Engineer: The target is a death-on-curing family protein, possibly a single domain of it, from the Terrabacteria group.

Its sequence: MEFPTLSDVLSIHRLIVAETGGQSGLRDQGLLESALKAAENRHYYEEADVIACAATYAYHLCMAHAFIDGNKRVAAAVSETFLLINGWQLRMENVALVDMFLKIADGALLRDAIEEAFRHHAVAIGG

The starting 81-residue minibinder: MTREELKEFLKRLAERKGSRNEKKLEILIKIFIDKEDEEVNSYWGQNSILLAIFVFSVKKLLKLSEEEAEELEKEVRKLLQ

Structure prediction before any mutation:
Amino acid sequence: MEFPTLSDVLSIHRLIVAETGGQSGLRDQGLLESALKAAENRHYYEEADVIACAATYAYHLCMAHAFIDGNKRVAAAVSETFLLINGWQLRMENVALVDMFLKIADGALLRDAIEEAFRHHAVAIGG
Amino acid sequence: MTREELKEFLKRLAERKGSRNEKKLEILIKIFIDKEDEEVNSYWGQNSILLAIFVFSVKKLLKLSEEEAEELEKEVRKLLQ
Repeated sequence: MEFPTLSDVLSIHRLIVAETGGQSGLRDQGLLESALKAAENRHYYEEADVIACAATYAYHLCMAHAFIDGNKRVAAAVSETFLLINGWQLRMENVALVDMFLKIADGALLRDAIEEAFRHHAVAIGG
Repeated sequence: MTREELKEFLKRLAERKGSRNEKKLEILIKIFIDKEDEEVNSYWGQNSILLAIFVFSVKKLLKLSEEEAEELEKEVRKLLQ
């Protein structure tokens, strides 16, 4: 299983905020590191599969507020990148995906529900 | 850069890196460049998110350096405009 590095996530954030002219600041690196470790620890200690780890990324990155701007978009980009590099395509319409991350940020959609949604919509790339 | 020029660029980059992820790369091309199944594009609907997902998926699959990933970013931006 391939995990994104802290450097990867910081670069993803830079790409996301550059187009909108948004603030590129990292508010708290410790919160970002904790969110990334949550998914790795689930794999290592709980034998979580790719889908469960992707949901863990989506939830914790979205809720960590580690960046000044773009937290929901980073969570979406990192979770989908993680799925793709580990052999899964997330087949969700853009409207549904945007709505999901809005609900995560509002506290209305928790990790288990995110995981269920990802399992329903993820298709193996093969191989 | 045209869609075909970007595909050529990616093929050459994969060959240079000696990548074994050809199948996954082909699928990324179909999703993001060819858009063969528009109803299954699962991105935020914004160029910045699509760019980030594609560039970093390719970076990890082909084990690109930071410089190689920056070059890819520039080429993909031209396509998304």

Where is the site?

Analyst: Mostly on target helices, with hydrophobic Ile12, Leu15, Leu84 and Val98 among charged Asp8, Glu19, Arg73 and Glu80. Every structure and binding effect discussed here is computed, not measured.

Engineer: Round 1 mutates the binder: p.Glu38Gly + p.Trp44Phe + p.Leu51Ile. Only loop residue Trp44 has substantial contacts, with target Lys72, Arg73, Val98 and Phe101. Is complex formation favoured or disfavoured?

Analyst: Favoured, in the prediction, so this becomes the reference, the design that later mutations build on. Phe44 keeps target Arg73 and Val98, and binder Gln46 gains a hydrogen bond to that arginine. A smaller ring may fit better, though no mutation is isolated.

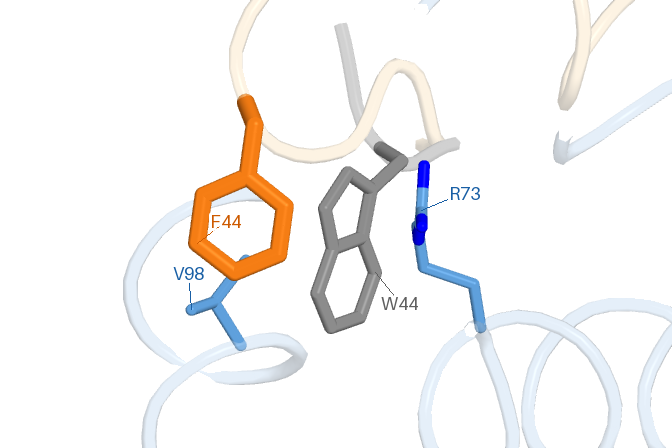
p.Trp44Phe beside target Arg73 and Val98, with the old side chain gray, the new orange and target residues blue. Only one of the repeated predictions is pictured each time, with dashes for its possible hydrogen bonds; the description keeps to bonds found in a majority of the models.

Engineer: Round 2 is p.Ile27Gln + p.Ile53Thr + p.Lys78Glu. Ile27, in helix 2, touches target Ile125; Ile53, in helix 3, touches target Ala77 and Glu80. Does this bind less or more avidly?

Analyst: Less avidly, as modelled. Thr53 loses target Ala77, Gln27 keeps its partner, and position 78 stays outside the interface. Reduced hydrophobic packing may be responsible.

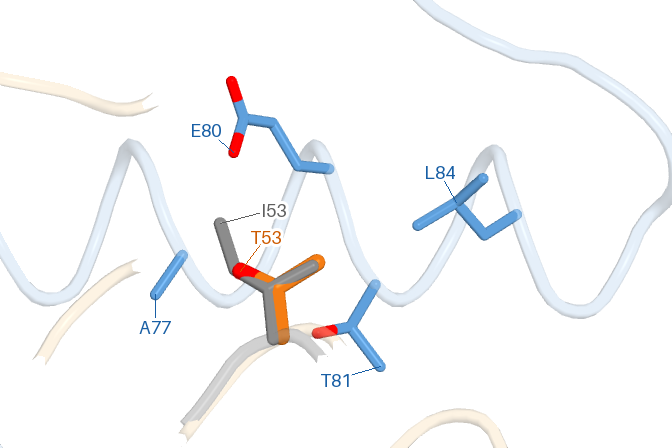
p.Ile53Thr near target Ala77 and Glu80.

Engineer: Round 3 is p.Lys24Asn + p.Ser42Val + p.Lys59Tyr. The old residues bond to the target's Ile85 backbone, Asn94 and Asp8, respectively. Stronger or weaker than the reference?

Analyst: Weaker, by prediction. Both hydrogen bonds and the salt bridge disappear, which plausibly explains it.

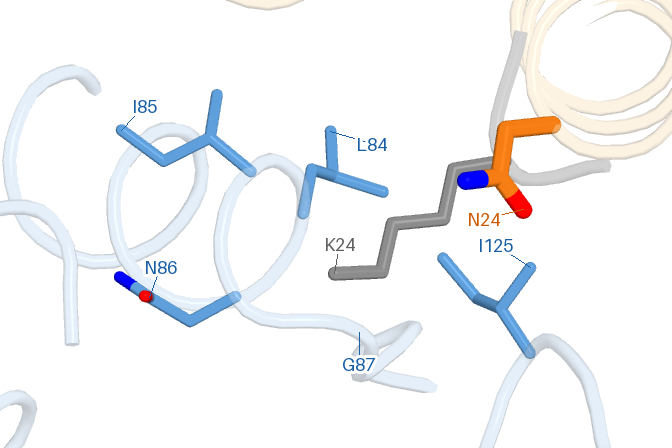
p.Lys24Asn near target Ile85 and Ile125.

Engineer: Round 4 is p.Phe44Leu + p.Ser57Met. Phe44 rests against target Arg73 and Val98; Ser57, in helix 3, grazes target Leu84 and Ile85. Does this strengthen the hold?

Analyst: No, predicted binding gets far weaker. Met57 packs against those same neighbours, but Leu44 moves to target Ala76, Ala77 and Glu80. Losing a flat ring against arginine may hurt, as may methionine's bulk.

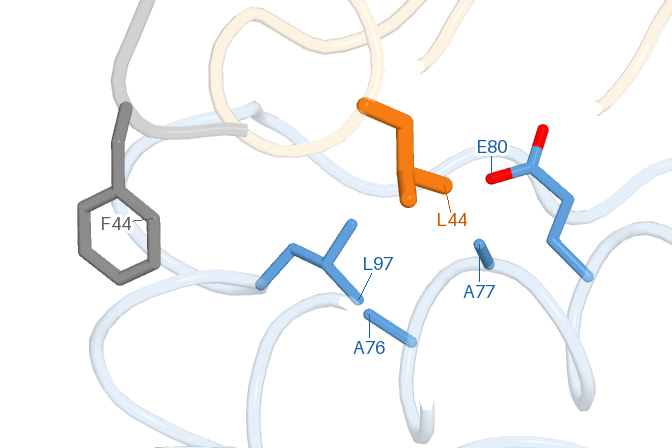
p.Phe44Leu near target Ala76, Ala77 and Glu80.

Engineer: Round 5 is p.Lys23Asn + p.Lys24Phe + p.Gln46Trp. The helix 2 lysines contact target Gly126 and Ile85; Gln46, in helix 3, meets target Glu19, Thr20 and Arg73. Does this affect binding at all?

Analyst: Yes, it weakens computed binding. Trp46 turns toward target Asn94, Leu97 and Val98, and Phe24 lies against target Leu84 and Ile125. These contacts apparently cannot repay the hydrogen bonds both positions give up.

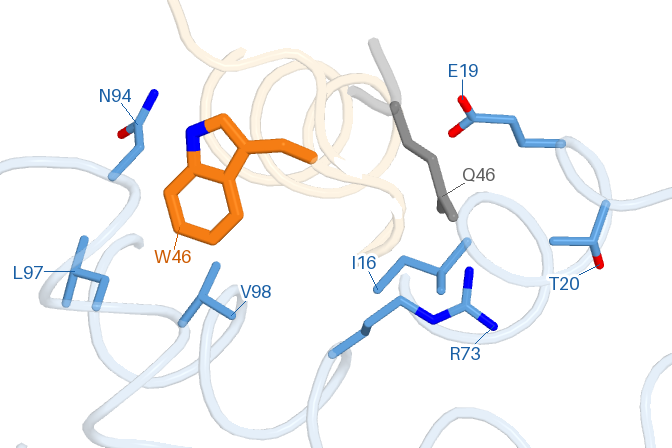
p.Gln46Trp with target Arg73, Asn94 and Val98.

Engineer: Round 6 is p.Gln46Asp + p.Glu66Ser. Gln46 hydrogen-bonds to target Arg73; Glu66, in helix 4, sits near the target's similarly charged Asp8. Is there a gain of affinity?

Analyst: No, predicted affinity is about unchanged. Asp46 forms a salt bridge with the arginine and Ser66 removes the like-charge pairing, but binder Ser48 loses its hydrogen bonds to target Glu19, perhaps cancelling the benefit.

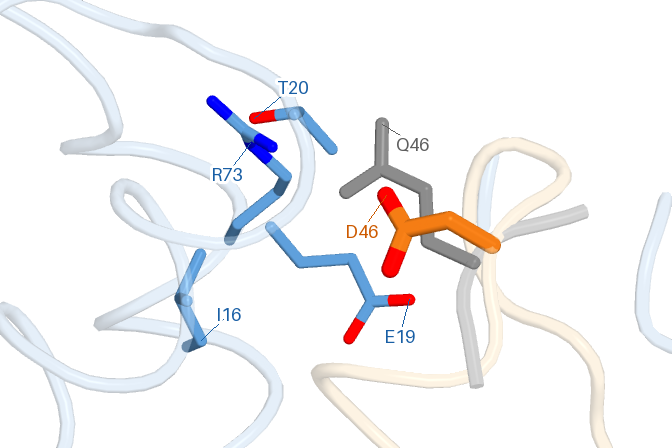
p.Gln46Asp near target Thr20 and Arg73.

Engineer: Round 7 is p.Lys23Ser + p.Phe56Ser. Lys23 touches target Gly126; Phe56, in helix 3, covers target Asp8, Ser11, Ile12 and Leu15. Is association favoured or disfavoured?

Analyst: Neither, as modelled. Of those contacts, only position 56's with target Ile12 survives, suggesting the large ring is dispensable.

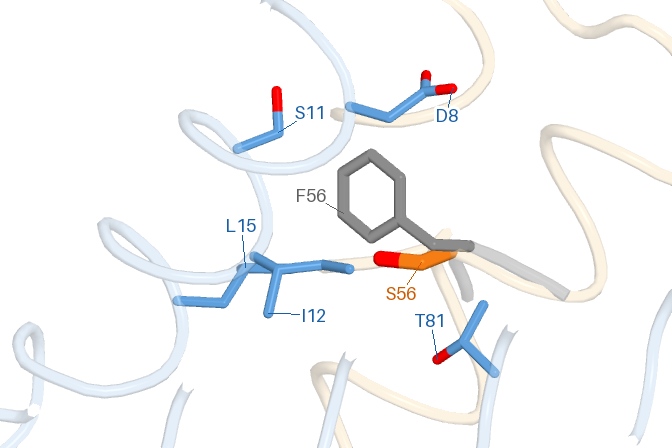
p.Phe56Ser near target Ile12 and Leu15.

Engineer: Round 8 is p.Asn41Gly + p.Gln46Ile. Loop residue Asn41 hydrogen-bonds to target Glu80, and Gln46 to target Arg73. Is binding less or more avid?

Analyst: Less avid, in the prediction. Both bonds go, and neither replacement makes firm contact. Glycine may also loosen the loop.

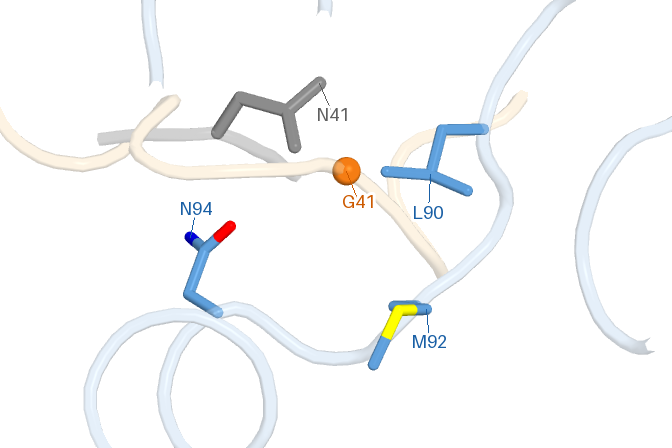
p.Asn41Gly near target Leu90, Met92 and Asn94.

Engineer: Round 9 is p.Leu28Tyr + p.Phe56Ile. Leu28, in helix 2, leans on target Leu84, and Phe56 covers the patch around target Ile12. A stronger or weaker binder?

Analyst: Stronger, by prediction, and it becomes the reference. Tyr28 keeps the packing and adds a hydrogen bond to target Leu84's backbone. Ile56 fits against target Asp8, Ile12, Leu15 and Thr81, while binder Lys35 gains a salt bridge to target Glu80. Either the added hydroxyl or the compact hydrophobe could be responsible.

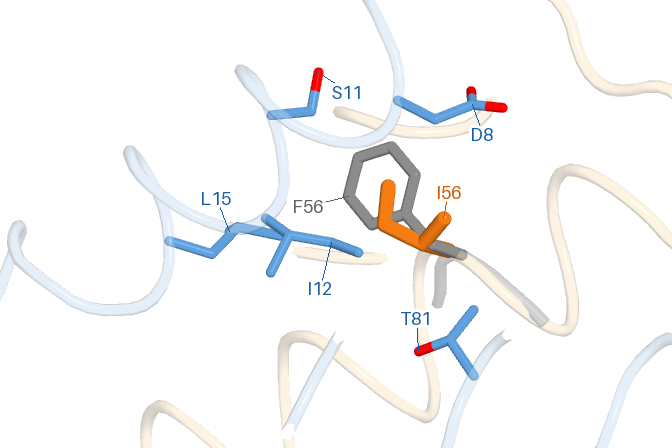
p.Phe56Ile among target Ile12, Leu15 and Thr81.

Engineer: Round 10 is p.Lys35Arg + p.Ile53Thr + p.Lys60Ile. Lys35, in helix 2, pairs with target Glu80; Ile53 touches target Ala77 and Glu80; Lys60, in helix 3, pairs with target Asp8. Does the hold tighten?

Analyst: No, modelled binding stays roughly level. Arg35 adds hydrogen bonds to target Leu90, Met92 and Asn94, but Ile60 cannot form a salt bridge and Thr53 packs less. These may offset each other.

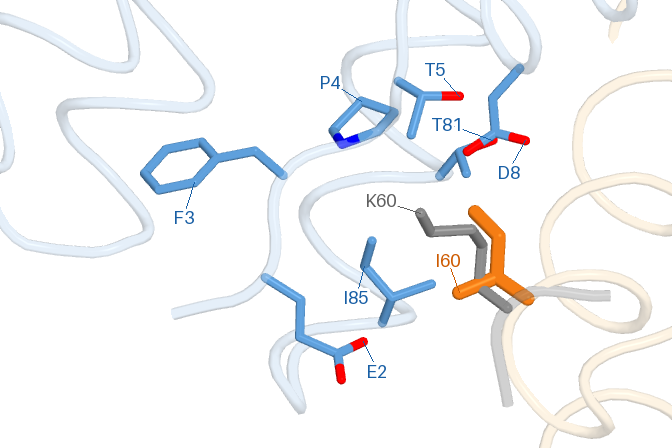
p.Lys60Ile near target Asp8 and Ile85.

Engineer: Round 11 is p.Ile31Val + p.Tyr43Ile + p.Ala52Asp. Ile31 touches target Gln89, loop residue Tyr43 bonds to target Glu80, and Ala52, in helix 3, faces target Ile12 and Leu15. Any effect on binding?

Analyst: Yes, a large predicted weakening. Val31 keeps its contact, Ile43 loses the hydrogen bond, and Asp52 puts negative charge against target Leu15, near target Glu19. Charge burial and repulsion are plausible causes, though not isolated.

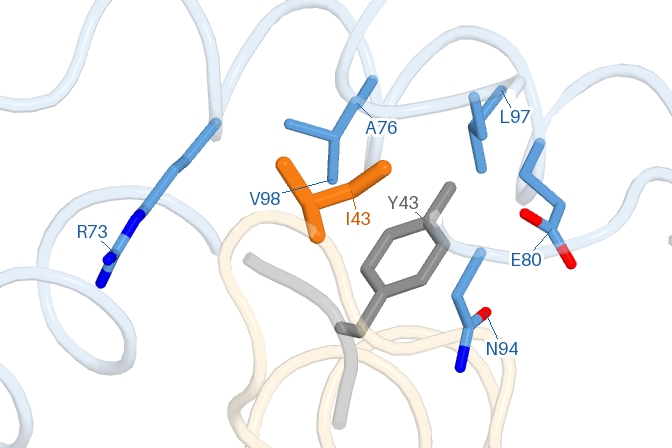
p.Tyr43Ile near target Ala76, Glu80 and Leu97.

Engineer: Round 12 is p.Ile53Thr + p.Lys60Ile, again changing the residues facing target Ala77 and Asp8. Does affinity rise?

Analyst: No, computed affinity is essentially unchanged. The target Ala77 contact and Asp8 salt bridge go, while binder Ser48 gains a bond to target Arg73. Round 10 differs only by Arg35, so that arginine apparently adds little in this setting.

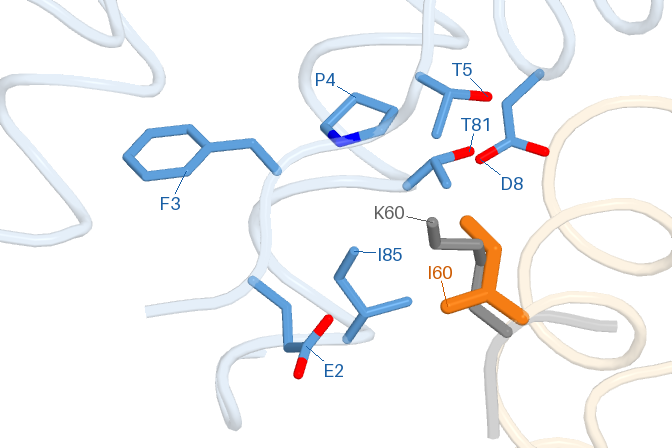
p.Lys60Ile with target Asp8, Thr81 and Ile85.

Engineer: Round 13 is p.Lys35Glu + p.Lys60Leu. These lysines pair with target Glu80 and Asp8. Is the complex favoured or disfavoured?

Analyst: Disfavoured, as modelled. Glu35 makes no stable contact and Leu60 keeps only target Ile85. Both acidic sites lose a positive partner, the likely cost.

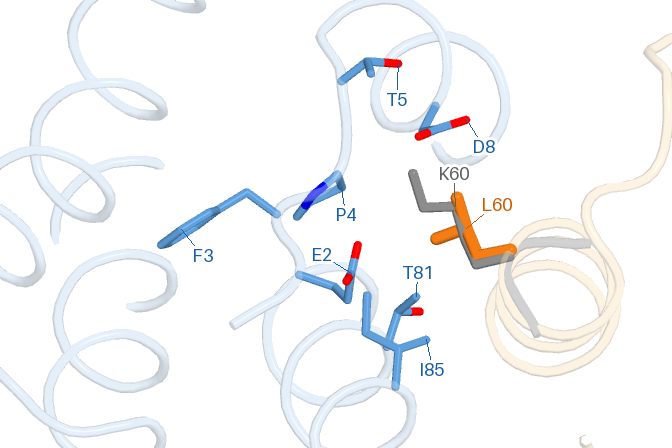
p.Lys60Leu near target Asp8 and Ile85.

Engineer: Round 14 is p.Tyr28Phe + p.Tyr43Asp + p.Gln46Ile. The old residues hydrogen-bond to target Leu84, Glu80 and Arg73, respectively. Does it bind less or more avidly?

Analyst: About equally avidly, by prediction. All three bonds vanish, though Phe28 still touches target Leu84. New bonds from binder Lys35 to target Met92 and Asn94 may compensate.

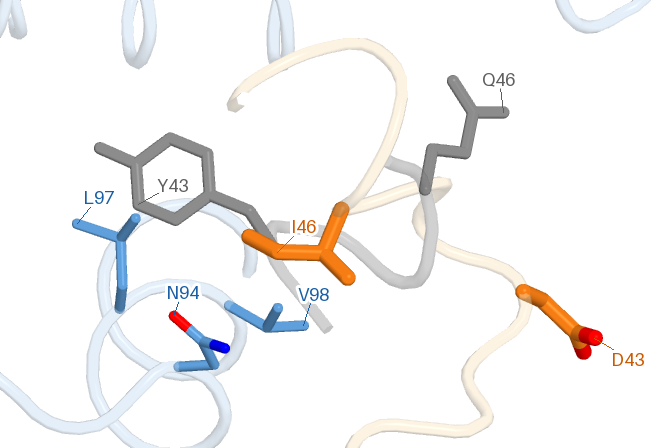
p.Tyr43Asp + p.Gln46Ile near target Asn94, Leu97 and Val98.

Engineer: Round 15 is p.Lys35Arg + p.Leu50Ile + p.Ile53Thr. Lys35 and Ile53 both meet target Glu80; Leu50, in helix 3, has no lasting target contact. Stronger or weaker?

Analyst: Stronger in the prediction, making this the reference. Arg35 keeps the salt bridge and bonds to target Asn94 and the backbone of target Leu90 and Met92, as suits arginine's many hydrogen-bond donors. Ile50 stays off the target, and Thr53 retains target Glu80. Comparison with round 10 suggests that keeping Lys60, adding Ile50, or both, matters.

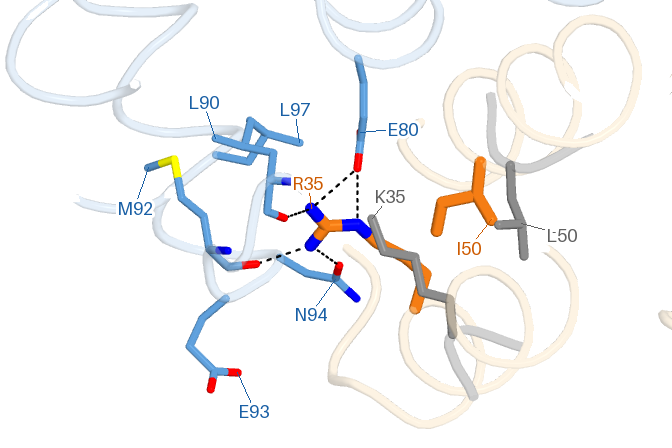
p.Lys35Arg + p.Leu50Ile with target Glu80, Leu90, Met92 and Asn94.

Engineer: Round 16 is p.Ile49Val + p.Lys60Ile + p.Gln81Ser. Ile49, in helix 3, touches target Arg73, Ala76 and Ala77; Lys60 now pairs with target Glu2 and Asp8; terminal Gln81 has no partner. Does this strengthen the grip?

Analyst: No, predicted binding gets much weaker. Val49 loses target Ala76, Ile60 loses both salt bridges, and binder Arg35 releases target Glu80, Leu90 and Met92. That wider disruption may explain the size of the drop.

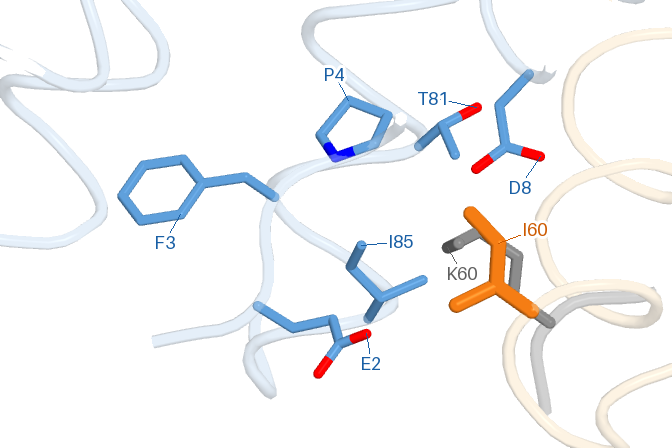
p.Lys60Ile near target Glu2 and Asp8.

Engineer: Round 17 is p.Ile27Gln + p.Lys60Ile. Ile27 touches target Ile125, and Lys60 holds those two target acids. Does binding change at all?

Analyst: Yes, it weakens in the model. Gln27 keeps its contact, while Ile60 touches target Asp8 and Ile85 without charge pairing. The lost bridges may matter, but Gln27 also appears in round 2's weaker design.

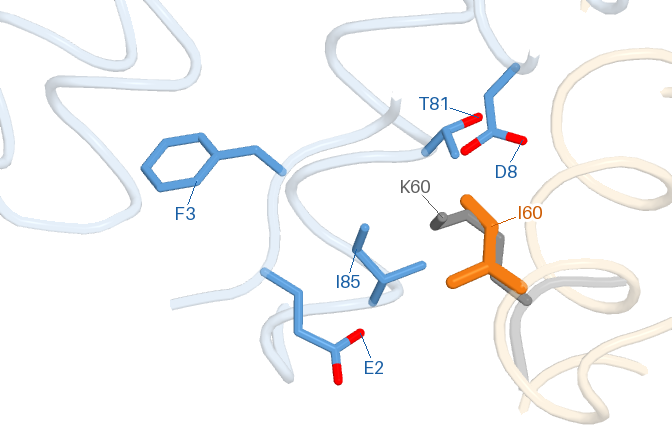
p.Lys60Ile with target Glu2, Asp8 and Ile85.

Engineer: Round 18 is p.Tyr28Met + p.Ala52Leu + p.Thr53Leu. Tyr28 bonds to target Leu84, Ala52 faces target Ile12 and Leu15, and Thr53 touches target Glu80. Is this an affinity gain?

Analyst: No, predicted affinity falls sharply. The binder shifts, Met28 loses contact, and binder Arg35 loses its salt bridge. Leu52 meets target Leu15 and Glu19, and Leu53 target Ala77; their bulk may wedge the helices apart.

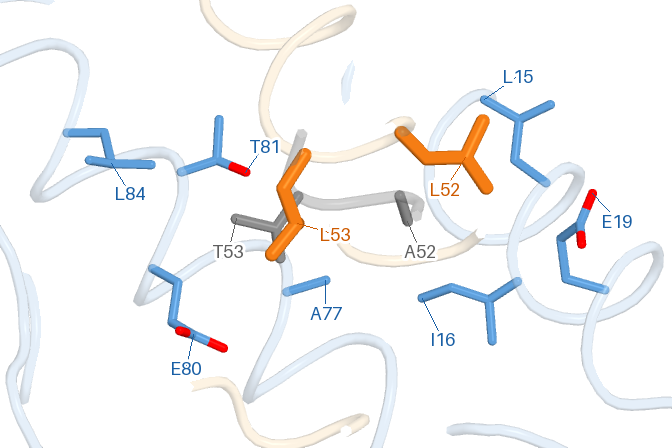
p.Ala52Leu + p.Thr53Leu near target Leu15, Glu19 and Ala77.

Engineer: Round 19 is p.Glu39Ile + p.Ile49Val + p.Lys60Met. Loop residue Glu39 brushes target Asn94, Ile49 sits by target Ala76, and Lys60 bridges target Glu2 and Asp8. Is complex formation favoured or disfavoured?

Analyst: Disfavoured, as computed. Ile39 remains peripheral and Val49 keeps its partners, but Met60 retains only target Ile85. The missing charge is a likely contributor.

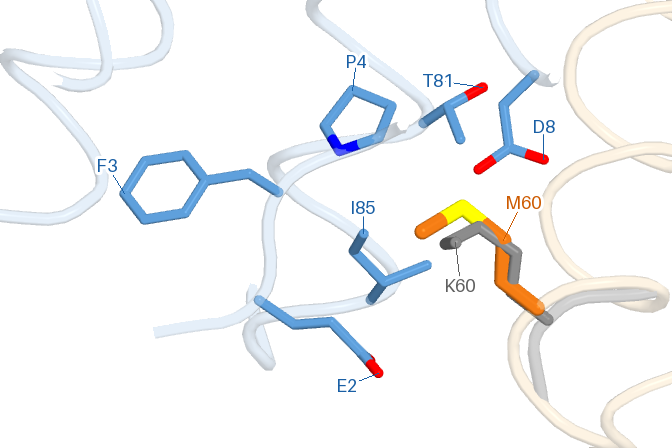
p.Lys60Met near target Glu2, Asp8 and Ile85.

Engineer: Which design is best overall?

Analyst: Round 15's, predicted to bind far better than the start, with a confidently modelled interface. It carries p.Leu28Tyr + p.Lys35Arg + p.Glu38Gly + p.Trp44Phe + p.Leu50Ile + p.Leu51Ile + p.Ile53Thr + p.Phe56Ile.

Its sequence: MTREELKEFLKRLAERKGSRNEKKLEIYIKIFIDREDGEVNSYFGQNSIIIATFVISVKKLLKLSEEEAEELEKEVRKLLQ

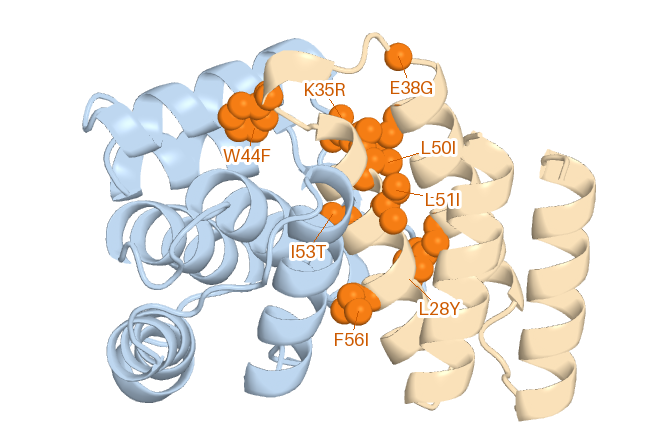
The final complex, with the target pale blue, the binder pale orange and side chains that differ from the start as orange spheres.

Engineer: What does this target want from a binder?

Analyst: The mutations come in groups, so individual roles are inferred. The predictions favour positive charge at binder positions 35 and 60: arginine facing target Glu80 and nearby backbone, and lysine facing target Glu2 and Asp8. They favour aromatic rings at 28, against target Leu84, and at 44, where phenylalanine meets target Arg73 and Val98. Along binder helix 3, they favour isoleucine at 49 and 56, alanine at 52 against target Ile12 and Leu15, and threonine or isoleucine at 53. They argue against an acid at 35 or 52, leucine at 44, leucines at 52 and 53 together, and trading Lys60 for a hydrophobic residue, which never accompanies a predicted gain.